# Substitutions in a minibinder for a terminase small subunit

The target is the terminase small subunit from Halobacteria.

Target sequence: MTEDASAHAREEDDAGSYDDLLATLDMLETEALRKVENGRVYDAENERVRIKWIRIAKDVIAEKRKVMADRDLQELTERIEQLEERADGDGVAPSGVRS

Starting binder sequence: SPDDDAEAEFLRQVREAHAEAARIARAGWTSLSVRPTVVAEDHSLTATYVFHFRSPDGTKIIELTAIVTLARDEDEPFRVSTDVRLRLIQ

Predicted complex (target, then binder):
């Protein structure tokens, strides 16, 4: 198969998954922050509940950062593979490429 | 902390639901939609996902529903539950 570089329609699965996951994490963050803002503060049990929502929000934000890093790494990997394919066929030295 | 462990498990299950959808897409099914719903109540946080996929030959549509809940009864630590269903729509 000689023109396979553009026949990667079956490799779209991970991109949609990252975008959908980030949208869900955005919604989780928003809901947790709403509970922090709407909580009462004059009762020790309510303060413990509010602290838990703050921790949930922090954990969601940290997970978003992990997901973004995973997405960026996968995109970089795909670009490196594209450059290696061009270097094989075109004789262009892959100067500046790091792996 | 037991509550920190439950929060981490909740996020792991959320990520696993999306990983399952990604596996279906890699099997050649076309993703049509994702409808996340997030509800926070006094003692619970629930994420519900509805993924729709069209078969590679275009003749079938399936629905993957994933429900992930972080919840507790009063005076108990948070617990995580997950319910995953697959249904043929067409």
């Amino acid at each position: 198969m000689t023109e396979d570089a553009s026949a990667h329609a079956r490799e779209e699965d991970d991109a949609g998954s990252y975008d959908d996951l980030l949208a869900t994490l955005d919604m989780l963050e928003t809901e947790a922050l709403r509970k922090v803002e709407n909580g009462r503060v004059y009762d020790a049990e309510n303060e413990r509940v509010r602290i838990k929502w703050i921790r949930i929000a922090k954990d969601v934000i940290a997970e978003k950062r992990k997901v973004m890093a995973d997405r960026d790494l996968q995109e970089l990997t795909e670009r490196i593979e594209q450059l290696e394919e061009r270097a094989d066929g075109d004789g262009v030295a892959p100067s500046g490429v790091r792996s | 902390s037991p509550d920190d462990d439950a929060e981490a498990e909740f996020l792991r299950q959320v990520r696993e639901a999306h990983a399952e959808a990604a596996r279906i897409a890699r099997a050649g099914w076309t993703s049509l939609s994702v409808r996340p719903t997030v509800v926070a109540e006094d003692h619970s946080l629930t994420a519900t996902y509805v993924f729709h996929f069209r078969s590679p030959d275009g003749t079938k549509i399936i629905e993957l529903t994933a429900i992930v809940t972080l919840a507790r009864d009063e005076d108990e630590p948070f617990r995580v539950s997950t319910d995953v269903r697959l249904r043929l729509i067409q």

All structures and binding effects here are computational predictions, not experimental measurements.

## The sheet face and the first helix

What does A40E do in the binder's first strand? It is computed to be strongly unfavorable. A40 rests against target K35 and W53, and the glutamate variant cannot be placed reliably. Despite the nearby lysine, there may be too little room for a larger, charged side chain.

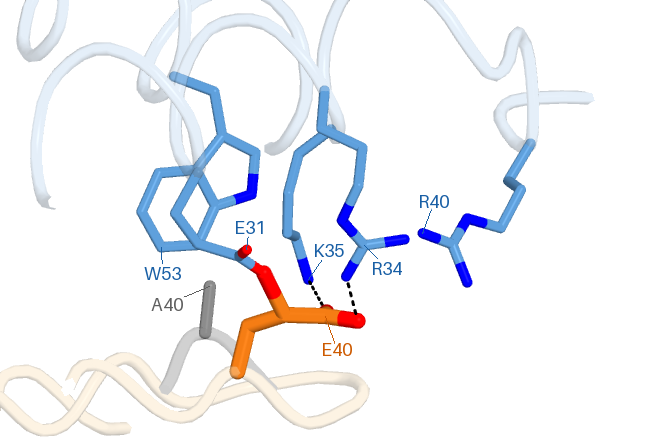
A40E near target E31, K35 and W53, with the old side chain gray, the new one orange and target residues blue. These views use one predicted model apiece and draw its polar contacts as dashes; a bond that most other predictions lack is treated as absent in the text.

How does L45F fare in the second strand? This substitution is also computed to be strongly unfavorable. Leucine fits against target L28 and W53, while phenylalanine leaves the binding mode uncertain. Both are hydrophobic, so shape probably matters here.

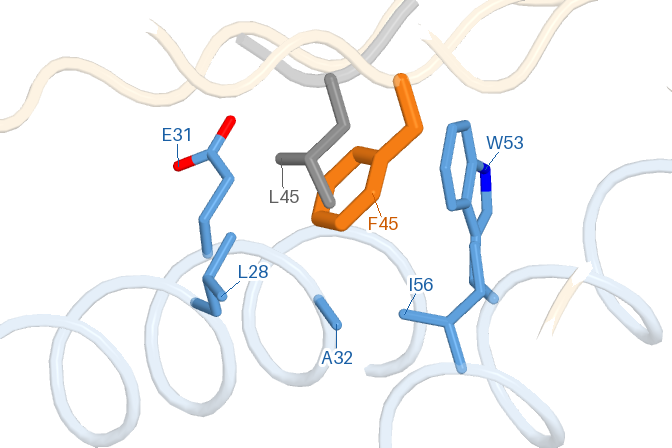
L45F beside target L28, W53 and I56.

What follows from F10I/D42F, in the first helix and a loop? The pair is computed to be highly unfavorable. It removes an aromatic contact with target L28 and a salt bridge to target K35. No dependable complex emerges, and either loss could be responsible.

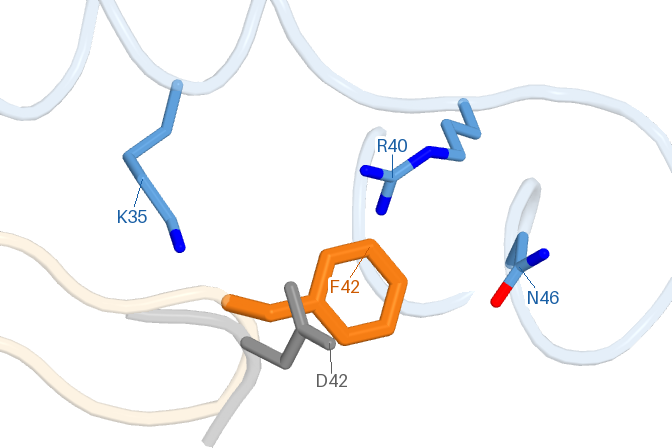
D42F with target K35, R40 and N46.

How does D3E/A40N compare with the parent sequence? It is computed to be unfavorable by a wide margin. D3, early in the helix, pairs with target K52, and the variant's contacts are uncertain. Asparagine may crowd target W53, as suspected for A40E, but this trial cannot separate the substitutions.

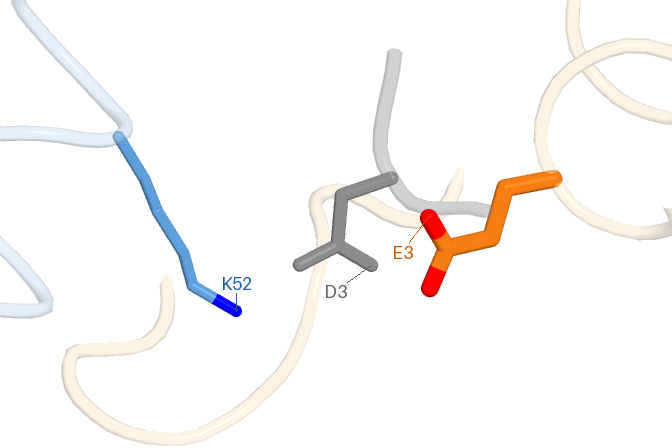
D3E near target K52, with the variant laid onto the parent's pose.

What about A22Y, farther along the helix? The effect is computed to be strongly unfavorable. A22 has no stable contact with the target, and the variant has no reliable placement, so contacts do not explain the result.

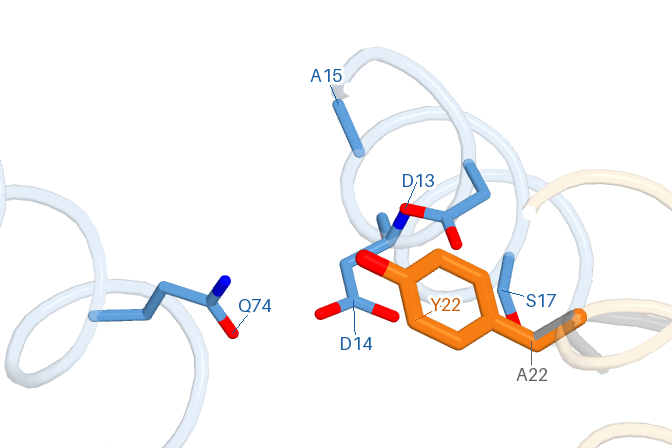
A22Y overlaid on the parent's pose, near target D13, S17 and Q74.

What happens when the helix takes E7I/R15V? Together they are computed to be unfavorable. E7 touches target I56 but lies near the like-charged target D59, while R15 forms salt bridges with target E63 and D70. The new contacts are uncertain, but losing those bridges could outweigh any relief from repulsion.

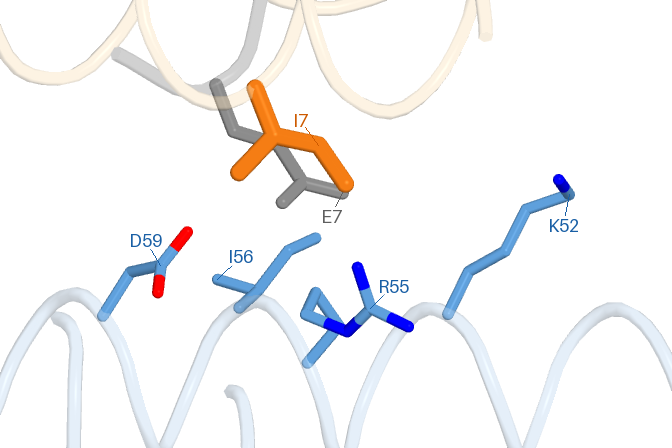
E7I among target K52, R55, I56 and D59.

And E7D by itself? It too is computed to be unfavorable, with no clear binding mode. Aspartate keeps the negative charge near target D59 while offering less hydrocarbon to target I56, a plausible cost.

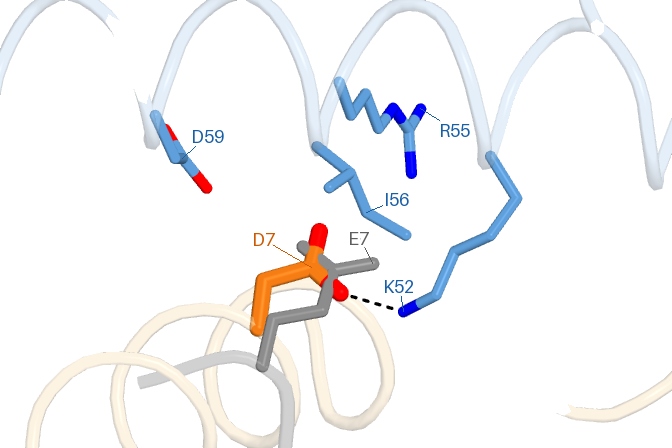
E7D with target R55, I56 and D59.

Where does the helix pair D4N/L11Q lead? Its effect is computed to be highly unfavorable. D4 only grazes target R55, whereas L11 lies against target D59. Making that leucine polar is the likelier cause, although neither substitution is isolated and the variant's placement is unresolved.

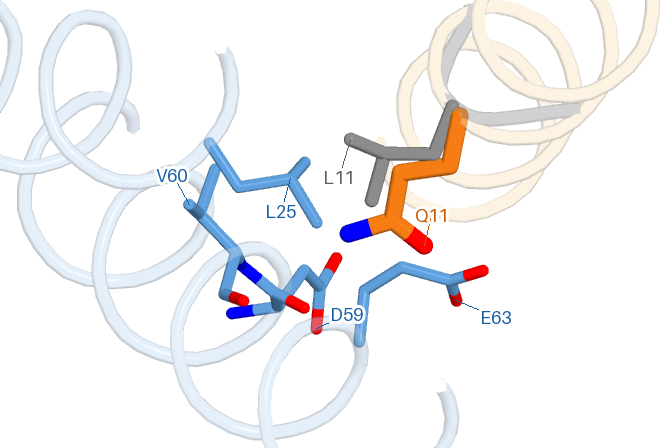
L11Q superimposed on the parent's pose, with target L25, D59, V60 and E63.

What does D3E do alone? The substitution is computed to be unfavorable. It keeps the charge that pairs with target K52, so the extra length may disturb that salt bridge, though the new geometry is uncertain. The larger penalty for D3E/A40N suggests that A40N adds its own cost.

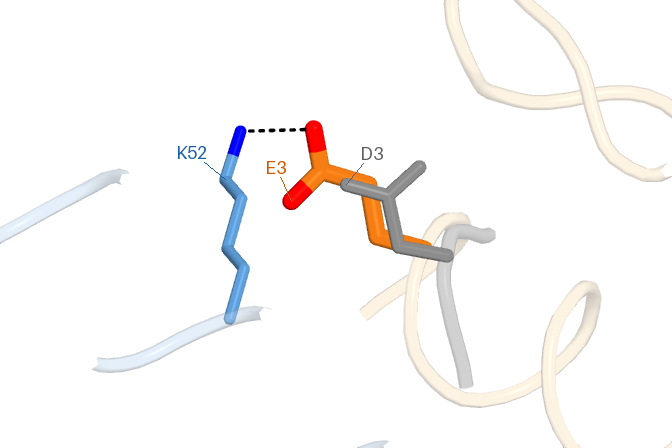
D3E beside target K52.

How does the third strand respond to L70K? The change is computed to be strongly unfavorable. Leucine makes a hydrophobic contact with target I56, and the lysine variant gives no trustworthy complex. Bringing a charge to this nonpolar surface probably carries a desolvation cost.

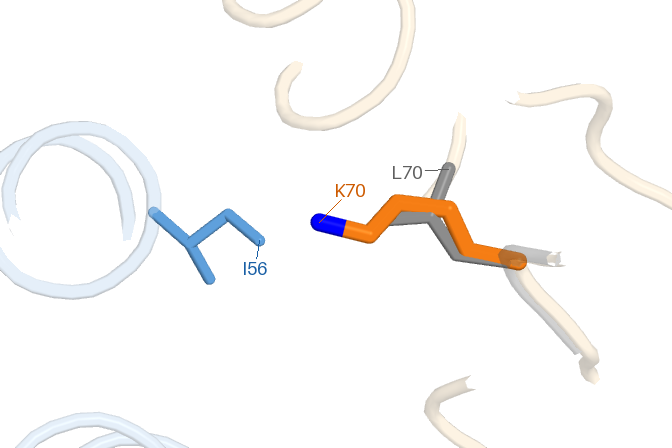
L70K laid onto the parent's pose beside target I56.

What comes of E41D in the first strand? The shorter acid is computed to be unfavorable. E41 only brushes target K35 and W53, and the variant's contacts are unresolved, leaving the cause unclear. The parent sequence is still the starting design.

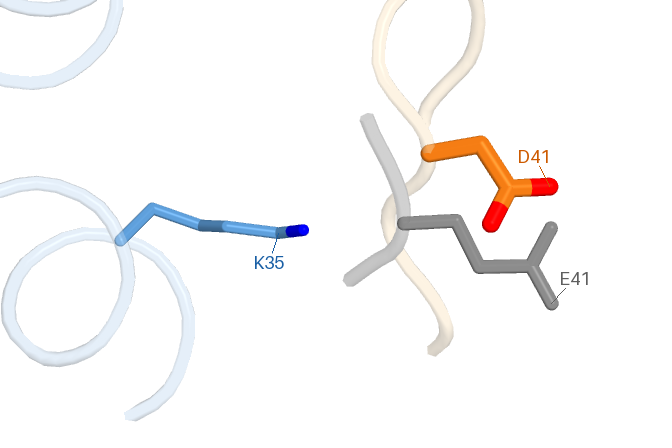
E41D near target K35.

What does Y49I do in the second strand? It is computed to be strongly favorable, and the variant becomes the parent sequence. Both side chains contact target T24, but with isoleucine present, binder H18 gains a hydrogen bond to that threonine. Replacing the bulky ring with a compact, strand-favoring residue may let helix and sheet settle against the target together.

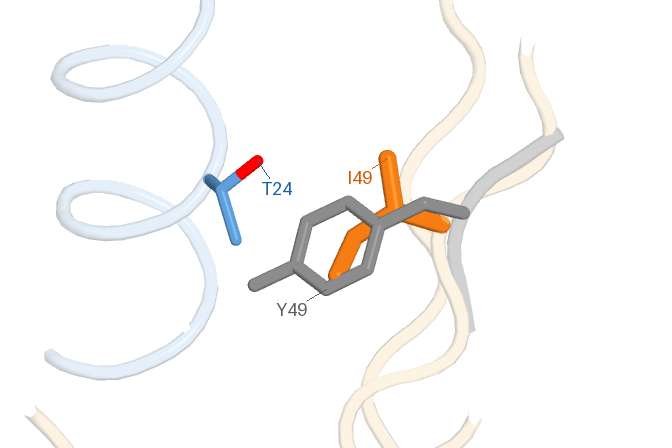
Y49I against target T24.

## The rim of the interface

How does V34I/D42L, in the first strand and the following loop, compare with this parent sequence? The combination is computed to be unfavorable and is dropped. Position 34 keeps its contact with target D20, while position 42 trades a salt bridge with target K35 for a nonpolar contact with target V49. That trade is the likelier cost, though D42 is never changed alone.

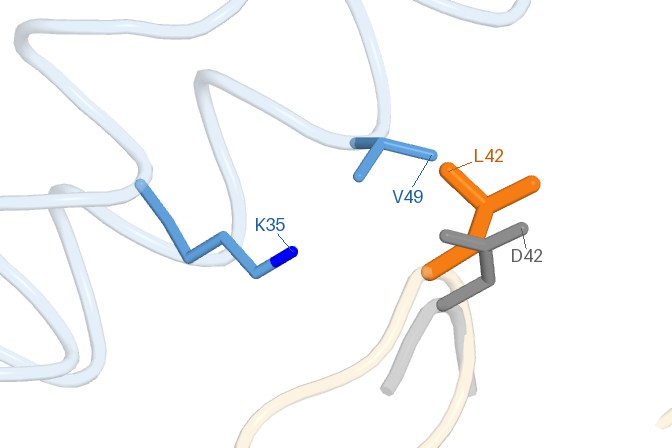
D42L with target K35 and V49.

What is the effect of V39I in the first strand? It is computed to be roughly neutral, so valine stays. V39 makes only glancing contact with target E31, and isoleucine has no lasting partner, suggesting that this side chain contributes little.

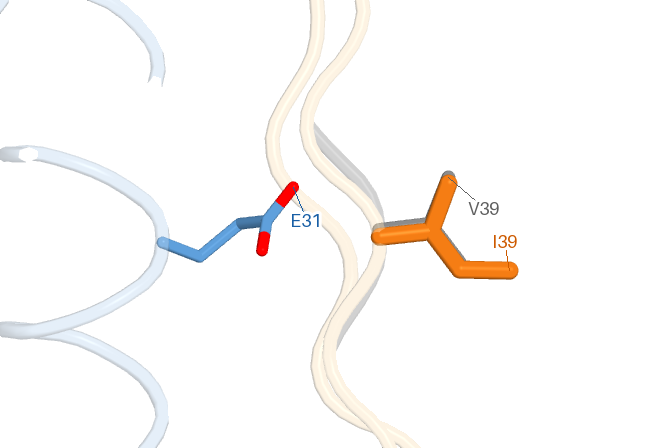
V39I near target E31.

What happens with A25R, late in the helix? The result is computed to be essentially unchanged, and the substitution is not kept. Alanine has no stable contact, whereas arginine forms salt bridges with target D13 and D20 and a hydrogen bond with target S17. These may only repay the cost of desolvating and ordering a flexible side chain.

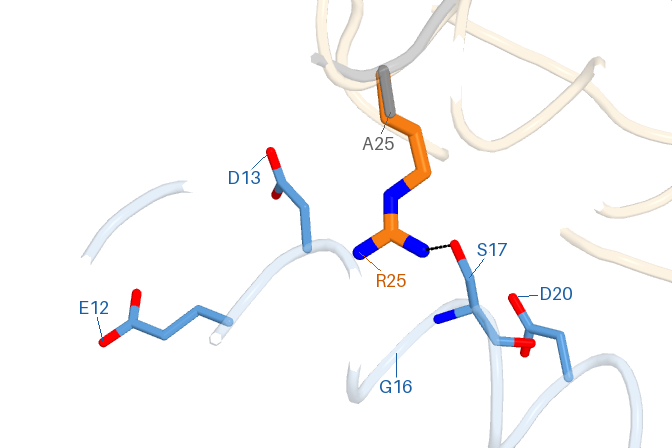
A25R with target D13, S17 and D20.

## Around target R48, K52 and I56

How does R72E/P77L fare in the third and fourth strands? The pair is computed to be favorable, and both substitutions enter the parent sequence. R72 pairs with target E45 in the starting design but has no steady partner by this trial. E72 forms salt bridges with target R48 and K52, while L77 just reaches target K52, where proline has no stable contact.

Binder L70 also regains its contact with target I56, and binder E76 settles against target R48, albeit near the like-charged target E45. Charge complementarity is a plausible explanation, but removing proline could also adjust the backbone, so neither substitution takes sole credit.

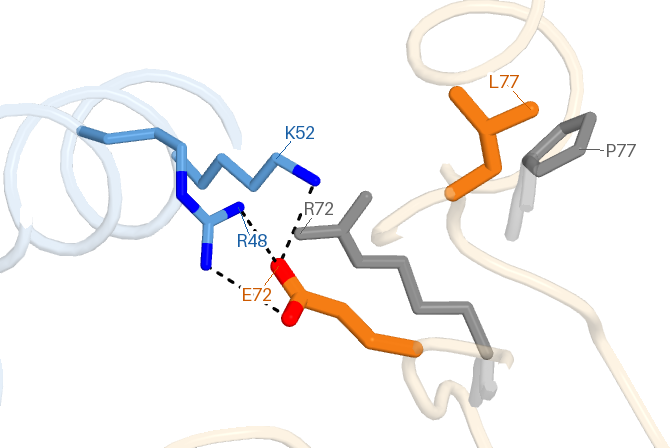
R72E/P77L with target R48 and K52.

What does E7I do on this background? It is computed to be favorable and is carried forward. Isoleucine keeps the contacts with target R55 and I56 and now rests against target D59 without charge repulsion. This suggests that R15V is the liability in E7I/R15V, although the parent sequences differ.

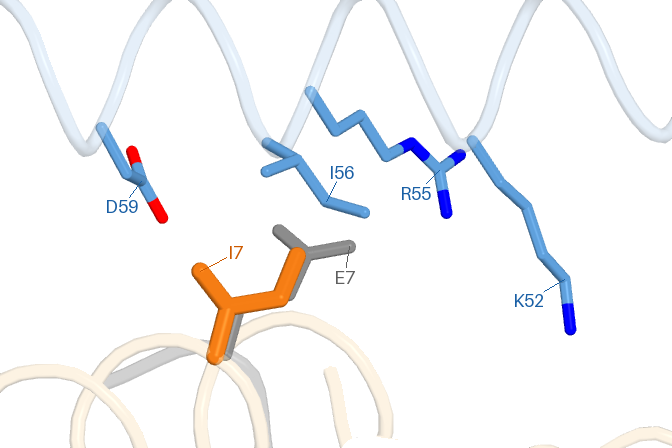
E7I beside target R55, I56 and D59.

How does L77Y fare in the fourth strand? Its effect is computed to be about neutral, and leucine remains. Either side chain only skims target K52, so the ring apparently finds little extra surface to use.

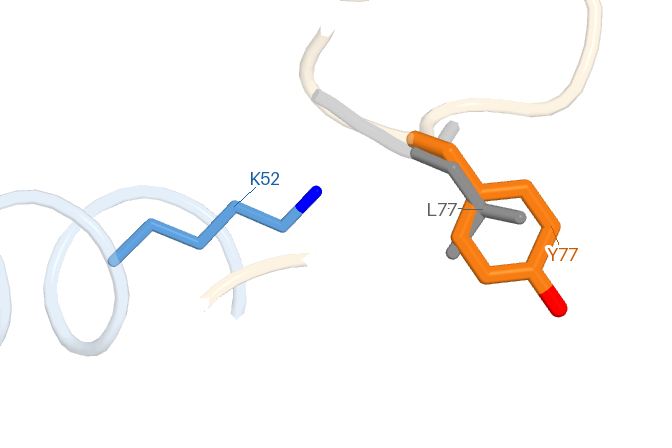
L77Y near target K52.

## The whole interface

The best design carries E7I/Y49I/R72E/P77L. Together these are computed to be strongly favorable relative to the start, with a confidently predicted interface.

Final binder sequence: SPDDDAIAEFLRQVREAHAEAARIARAGWTSLSVRPTVVAEDHSLTATIVFHFRSPDGTKIIELTAIVTLAEDEDELFRVSTDVRLRLIQ

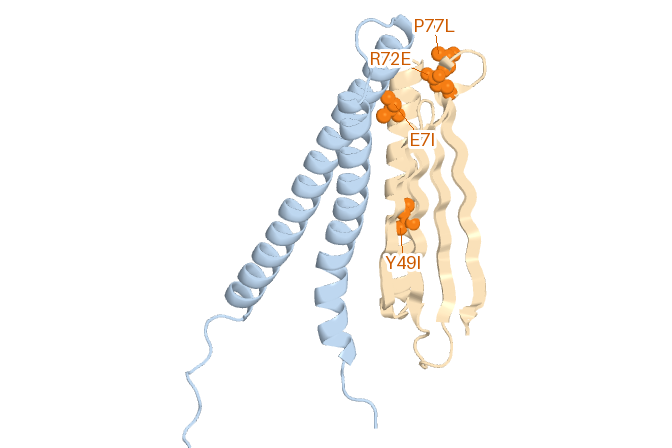
The final complex, with the target pale blue, the binder pale orange and side chains that differ from the start as orange spheres.

The predictions favor a closely fitted hydrophobic center. Binder F10, V14, V38 and L45 gather around target L28, binder A40 and L45 meet target W53, and binder I7, L70 and F78 cover target I56. The preferred side chains are a small alanine at 40, leucine at 45 and 70 (and probably 11), and isoleucine at 7 and 49, with binder H18 hydrogen bonding to target T24.

Around that center, they favor complementary charges: binder D3 with target K52, binder E72 with target R48 and K52, binder D42 with target K35, and binder R15 with target E63 and D70.

They disfavor aromatic bulk at binder positions 22, 45 and 49, larger polar residues at 40, lysine at 70 and an acid at 7. Even changing the length of the acid at 3 or 41 carries a predicted cost, while the substitutions tried singly at 25, 39 and 77 make little difference.